Designing a minibinder for an LprI-like domain

A helical protein surface poses an awkward chemical problem. Its backbone is largely occupied with its own hydrogen bonds, and its oily and charged side chains lie close together, so a partner must cover the former without stranding the latter away from water. Here the surface belonged to the lysozyme inhibitor LprI-like N-terminal domain-containing protein from Sphingomonas, and the partner was a 71-residue minibinder. However plausible, the structures and binding effects described were all computed, not measured.

Target sequence: MLMAALAAATPTTRPSPTPGPQTQRALAEYKVADTAMVSQWRITNAFMKGKDAQDHRRSHFAFADALLTSQRAWIAYRDAACRVEGGVHAGDVRQALIVAQCKTALTNARRLQLKGLMASE

Starting binder sequence: NKDIEESVNIHLRMIAKGLKDVKKHPERYTDEQIAKKIKAQIDSIKEVIKVGKEMEKEEIKEAKKTGRKPQ

Folding the sequences together gives this model.
């Protein structure tokens, strides 16, 4: 009995000279997420400086310094983690899309985490 | 954006709580510590206001980009 015919492989397709519409939108969404996260970081940093000024304990924990250190570590993590995700698709036209979506998700999560640091006891 | 407003409000409440603590327990602070607290609170309020203004500008810019279409 006859096997079903399979469609031939698609013809050679060149990537667009600019990112495709999905990738352009993902990059724009990342920029929005990054801007919002940076705004939140500035607010949380000001809050932490206020906490340092209120801290009367003898050890004087440096909240703002700890926050800055955590932010620098988080940035390095975001870039490394999303490089790994994008690298799974290296040579694929969707690599930039995957990286942008990864960064957006992590950045939105970080923004909410930073906001949560201002939730009072 | 209401999420941005809520974030700013939480921050301002925490600053107010800190100033209330100084008023309630003045014996816990030296004069120098009180002066530093007041300056730090003023600087924090200035930064929050500045960020809020920048967020509002960005929201207006984005509304213009989306609100100016169609033609």
């Amino acid at each position: 009995m006859l096997m079903a015919a399979l469609a031939a492989a698609t013809p050679t397709t060149r990537p667009s000279p600019t990112p495709g519409p999905q990738t352009q939108r993902a990059l724009a969404e990342y920029k929005v997420a990054d801007t919002a996260m940076v705004s939140q970081w500035r607010i949380t940093n000001a809050f932490m400086k206020g906490k340092d000024a209120q801290d009367h304990r003898r050890s004087h924990f440096a909240f703002a310094d700890a926050l800055l250190t955590s932010q620098r570590a988080w940035i390095a993590y975001r870039d490394a983690a999303c490089r790994v995700e994008g690298g799974v698709h290296a040579g694929d036209v969707r690599q930039a899309l995957i990286v942008a979506q990864c960064k957006t998700a992590l950045t939105n999560a970080r923004r909410l985490q930073l906001k949560g640091l201002m939730a009072s006891e | 954006n209401k999420d941005i407003e809520e974030s700013v409000n939480i921050h301002l409440r925490m600053i107010a709580k800190g100033l209330k603590d100084v008023k309630k327990h003045p014996e816990r602070y030296t004069d120098e510590q009180i002066a530093k607290k007041i300056k730090a609170q003023i600087d924090s309020i200035k930064e929050v206001i500045k960020v809020g203004k920048e967020m509002e500008k960005e929201e207006i810019k984005e509304a213009k980009k989306t609100g100016r279409k169609p033609q």

Below, residues belong to the binder unless assigned to the target.

The first variant changed S to N at position 44, in helix 2, where serine lay against target A46 and hydrogen-bonded to its backbone. It came out ahead in the prediction and became the best design so far. Asparagine kept the same contacts, while H11 lost a hydrogen bond to the backbone of target F47 and E47 stopped touching target A46, so the contacts did not explain the gain.

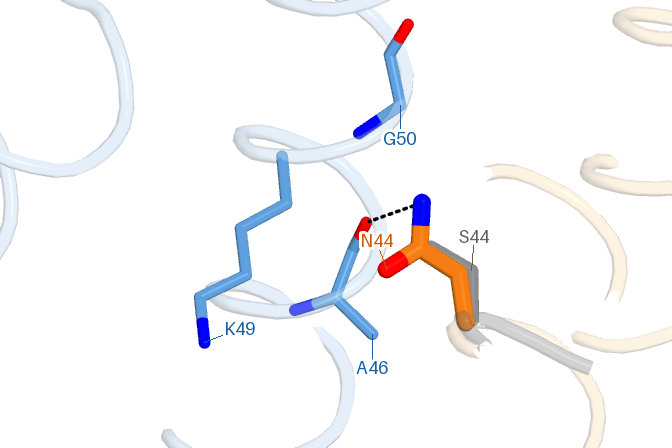
S to N at position 44 near target A46, K49 and G50, with the old side chain gray, the new one orange and target residues blue. Each close-up shows one of several predicted models, with close polar atoms joined by dashes; the text goes by what most predictions agree on, which may be fewer bonds.

With N44 in place, the next change was S to A at position 7, in helix 1, where serine grazed target I43 and M118. The prediction was about level, and serine stayed. Alanine grazed the same residues, suggesting that the hydroxyl contributed little.

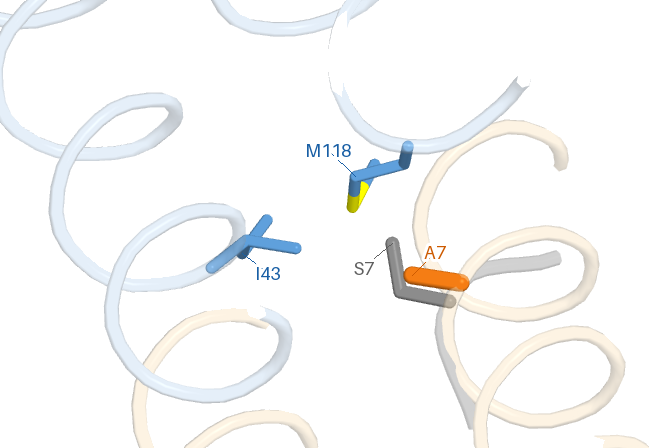
S to A at position 7, beside target I43 and M118.

Another variant combined M to E at position 14, K to G at position 37, E to D at position 47 and K to E at position 50. M14 had contacted target F47, G50, K51 and Q54, and K37 had hydrogen-bonded to the backbone of target A53. E47 had formed a salt bridge with target R42, whose positive charge lay near that of K50. This variant came out far behind and was dropped. It could not be placed reliably on the target. A charge against an aromatic ring, a helix-loosening glycine or a shortened acid could each have been responsible.

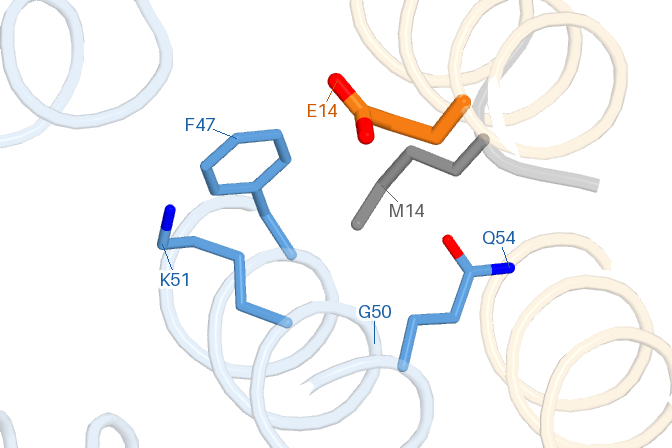
M to E at position 14, with target F47, G50, K51 and Q54.

Next came I to M at position 10, E to D at position 47 and E to N at position 54. I10 had rested on target F47 and M118, and both glutamates had paired with target R42. The prediction put this set far behind the best design so far. No dependable binding arrangement emerged, perhaps because one acid facing the arginine was shortened and the other removed.

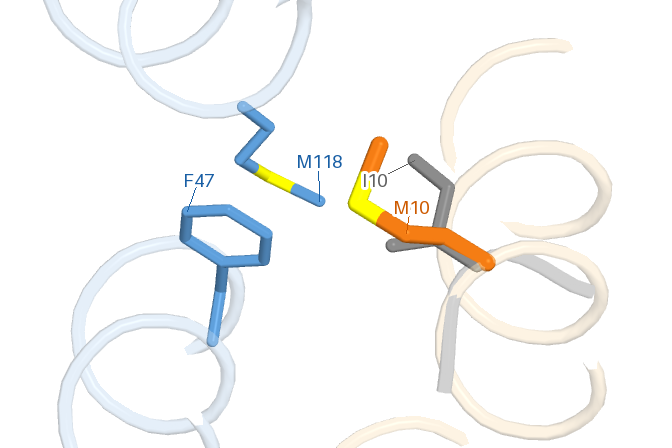
I to M at position 10 near target F47 and M118, with the variant overlaid on the earlier design's pose.

The changes I to V at position 10, R to H at position 13 and N to F at position 44 were tried together. I10 had touched target F47 and M118, R13 had no lasting partner, and N44 had bonded to the backbone of target A46. The combination fell far behind. F44 lay against target I43, A46 and F47 but could not supply that hydrogen bond, and the smaller V10 lost steady contact. Either loss may have outweighed the new packing.

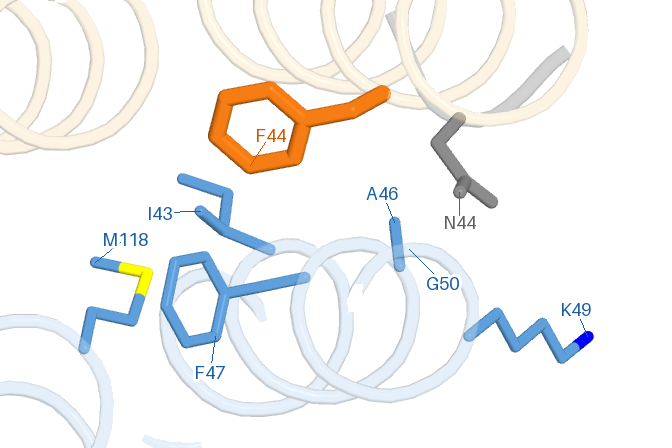
N to F at position 44, with target residues including I43, A46 and F47.

On its own, N to W at position 44 replaced the amide bonded to target A46. This variant also came out far behind, and N44 stayed. The model gave no trustworthy complex, plausibly because tryptophan was too bulky to sit so near the target backbone.

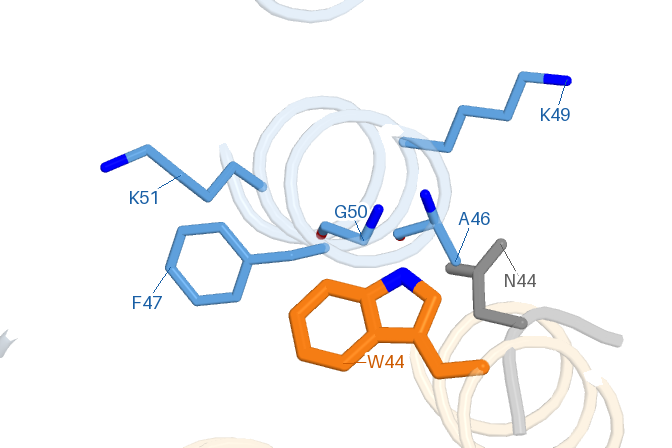
N to W at position 44, with target residues including A46, F47 and G50.

The following variant carried D to I at position 3, K to R at position 50, V to M at position 51 and E to R at position 54. D3 had paired with target K115, K50 had neighbored target R42, V51 had covered target S39, R42 and I43, and E54 had paired with that same arginine. It landed far behind in the prediction, without a reliable placement. Removing acids and adding positive charge opposite basic residues probably hurt, although crowding by methionine was also possible.

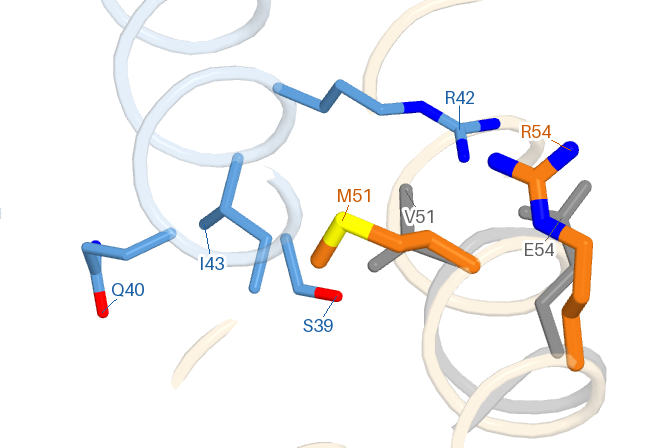
V to M at position 51 and E to R at position 54 near target S39, R42 and I43, overlaid on the earlier design's pose.

In helix 1, V to L at position 8, N to K at position 9 and R to K at position 13 altered residues with no steady hold on the target. The variant came out ahead, and all three changes were carried forward. The new side chains also lacked lasting contacts, but E6 gained a salt bridge with target K115, H11 a hydrogen bond to the backbone of target I43, and Q41 one to target Q54. The benefit may have been indirect, through how the helix sat.

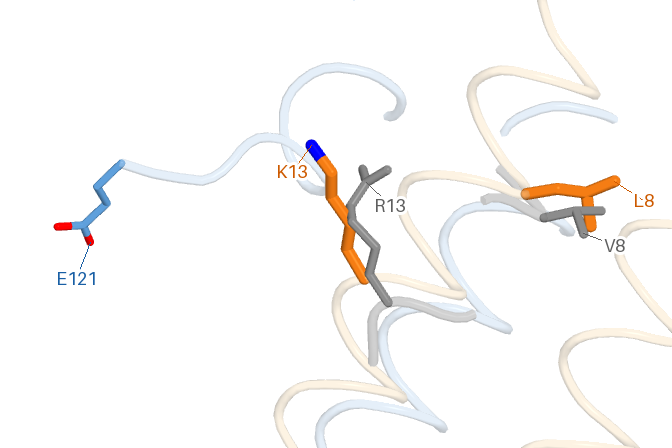
R to K at position 13 and V to L at position 8, with target E121.

The change K to R at position 13 then reversed one of these, at a site still without a steady partner. The prediction hardly moved, so K13 remained. Arginine found no partner either, suggesting that the preceding gain owed more to position 8 or 9.

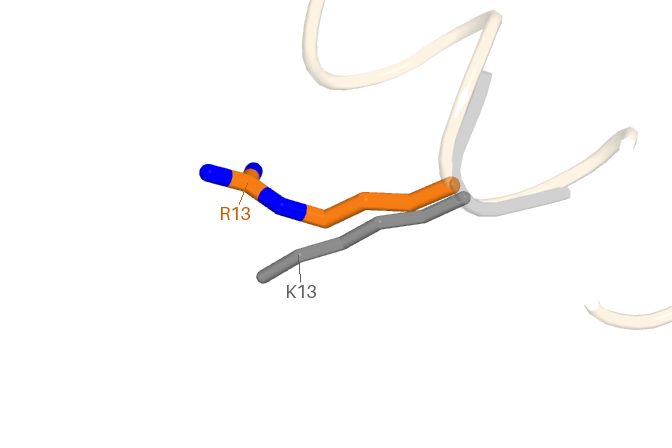
K to R at position 13, with no target residue near enough to be drawn.

One variant joined M to F at position 14, G to M at position 18, K to M at position 37 and Q to I at position 41. M14 had covered target F47, G50 and K51, and G18 had brushed target Q54. K37 had hydrogen-bonded to target A53 and H56, and Q41 to target G50 and Q54. The result was far behind the best design so far. F14 packed much as methionine had, M18 met target Q54, and M37 met target A53 and Q54, but I41 made no stable contact. Giving up the hydrogen bonds from helix 2 was a likely cost.

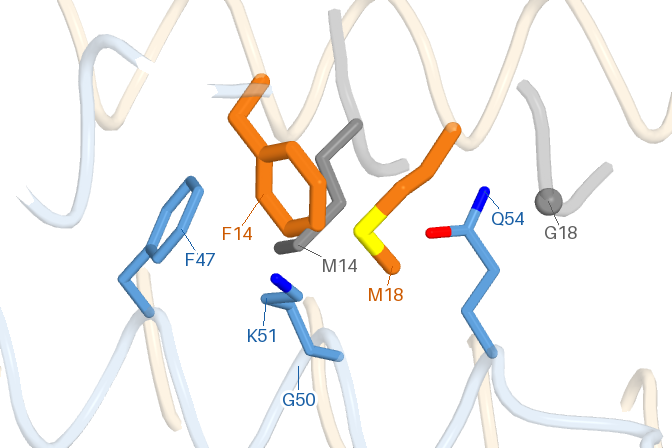
M to F at position 14 and G to M at position 18, facing target F47, G50, K51 and Q54.

A related variant made the changes L to V at position 8, K to R at position 13, M to F at position 14 and K to E at position 37. L8 and K13 had no steady partners, whereas M14 had lain on target F47, G50 and K51, and K37 had bonded to target A53 and H56. It came out ahead in the prediction and became the best design so far. F14 covered target F47, G50 and Q54, its backbone still bonded to that glutamine, and E37 rested on target A53. A flat ring may suit the surface beside a phenylalanine and a glycine, but this change was never tested alone.

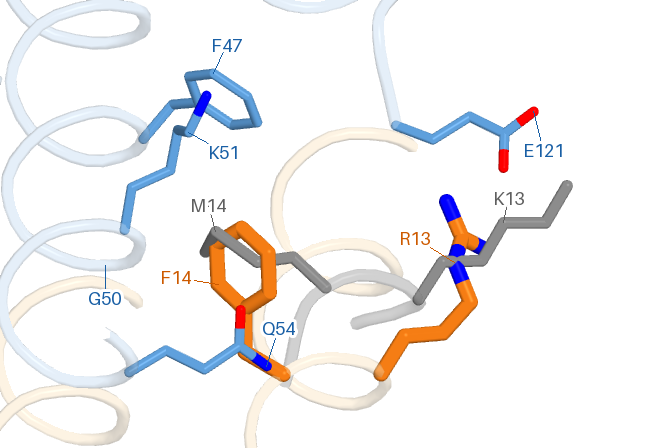
M to F at position 14 and K to R at position 13, with target residues including F47, G50 and Q54.

From that design, E to K at position 37 reversed the charge resting on target A53. The two came out about even, and E37 was kept. Lysine bonded to the backbone of target A53 and touched target H56 without evident benefit, so the charge here probably did not account for the previous gain.

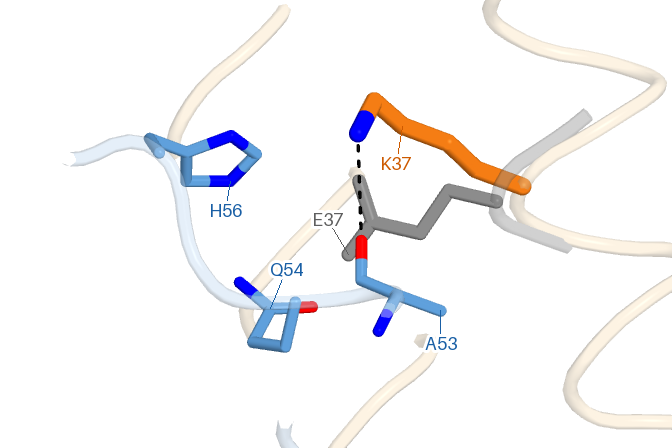
E to K at position 37, beside target A53, Q54 and H56.

The change N to S at position 44 shortened the side chain bonded to target A46. The prediction placed it far behind. Serine kept the bond and the packing, while helix 1 contacts shifted and I10 left target F47. Asparagine was thus favored in both backgrounds, perhaps because its length allowed a better spacing between the proteins, though the local contacts showed no difference.

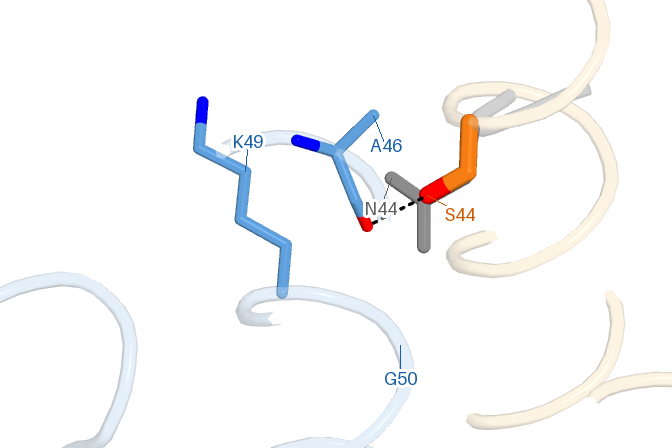
N to S at position 44, beside target A46, K49 and G50.

Along helix 2, a variant combined A to L at position 40, Q to L at position 41, E to S at position 58 and E to I at position 62. A40 had skimmed target A53, Q41 had bonded to the backbone of target G50, E58 had leaned on target T35, and E62 had just reached target V32. It came out far behind. L40 packed against target A53 and I62 stayed marginal, but L41 and S58 lost their contacts, which may explain the decline.

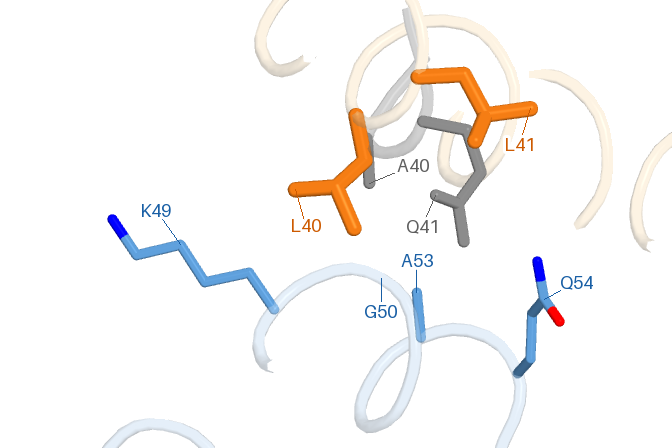
Q to L at position 41 and A to L at position 40, with target K49, G50, A53 and Q54.

Made alone, E to D at position 47 trimmed a methylene from an acid paired with target R42. The variant fell far behind in the prediction, and no convincing complex was found. Since the charge was unchanged, reach probably mattered. This change might also have sufficed to sink the earlier combinations containing it.

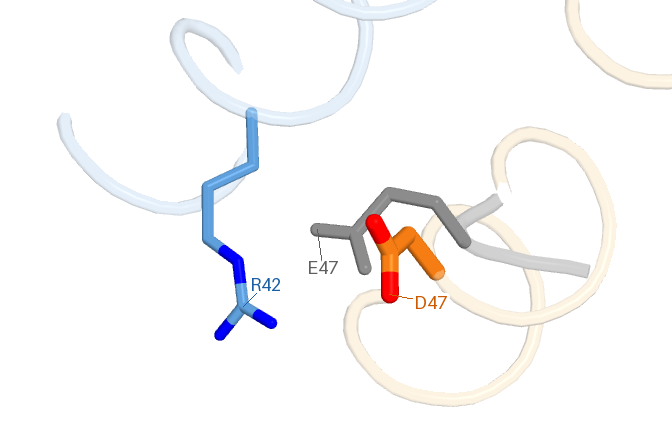
E to D at position 47, opposite target R42.

Another set comprised D to T at position 3, S to D at position 7, F to S at position 14 and E to K at position 58. D3 had paired with target K115, S7 had grazed target I43, F14 had covered target F47, G50 and Q54, and E58 had touched target T35. It came out far behind and was set aside. D7 and E6 took over the pairing with target K115, and K58 still met target T35. S14 touched target F47 and hydrogen-bonded to target Q54 but no longer covered target G50. The new polar contacts may not have repaid the loss of the ring.

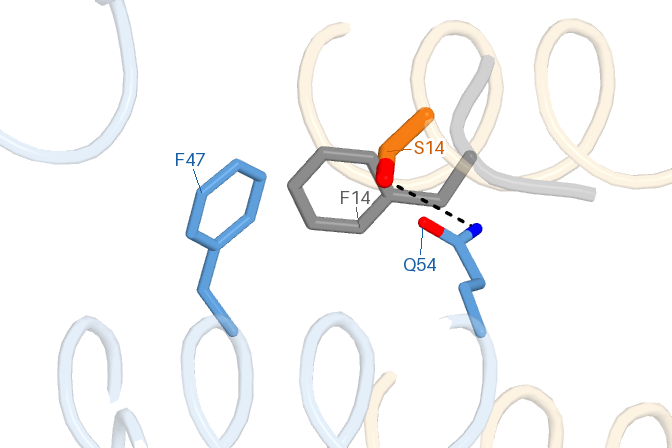
F to S at position 14 near target F47 and Q54, with the old binder overlaid on the new pose.

The best design overall carried N to K at position 9, M to F at position 14, K to E at position 37 and S to N at position 44. It came out far ahead of the start in the prediction, with a confidently modelled interface.

Final binder sequence: NKDIEESVKIHLRFIAKGLKDVKKHPERYTDEQIAKEIKAQIDNIKEVIKVGKEMEKEEIKEAKKTGRKPQ

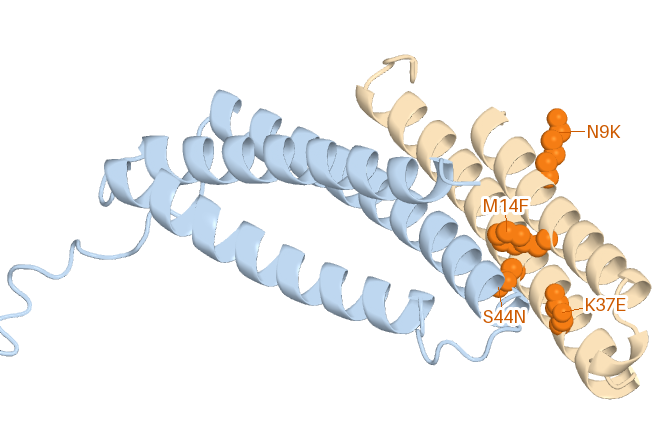
The whole final complex, with the target pale blue, the binder pale orange and side chains that differ from the start as orange spheres.

For this target, the predictions favored a medium-sized amide at position 44, bonded to the backbone of target A46, and the full reach of glutamate at position 47, paired with target R42. Single changes supported both preferences. With less certainty, since the evidence came from combined changes, they favored nonpolar I10 and F14 over target F47, V51 against target I43, a hydrogen-bonding Q41 at target G50, and acidic E54 and D3 opposite target R42 and K115, respectively. Positions 7, 13 and 37 tolerated the single swaps tried. The predictions argued against serine or an aromatic ring at position 44 and aspartate at position 47 and, more tentatively, against an oily residue at position 41, a small polar or acidic one at position 14, and extra positive charge near target R42.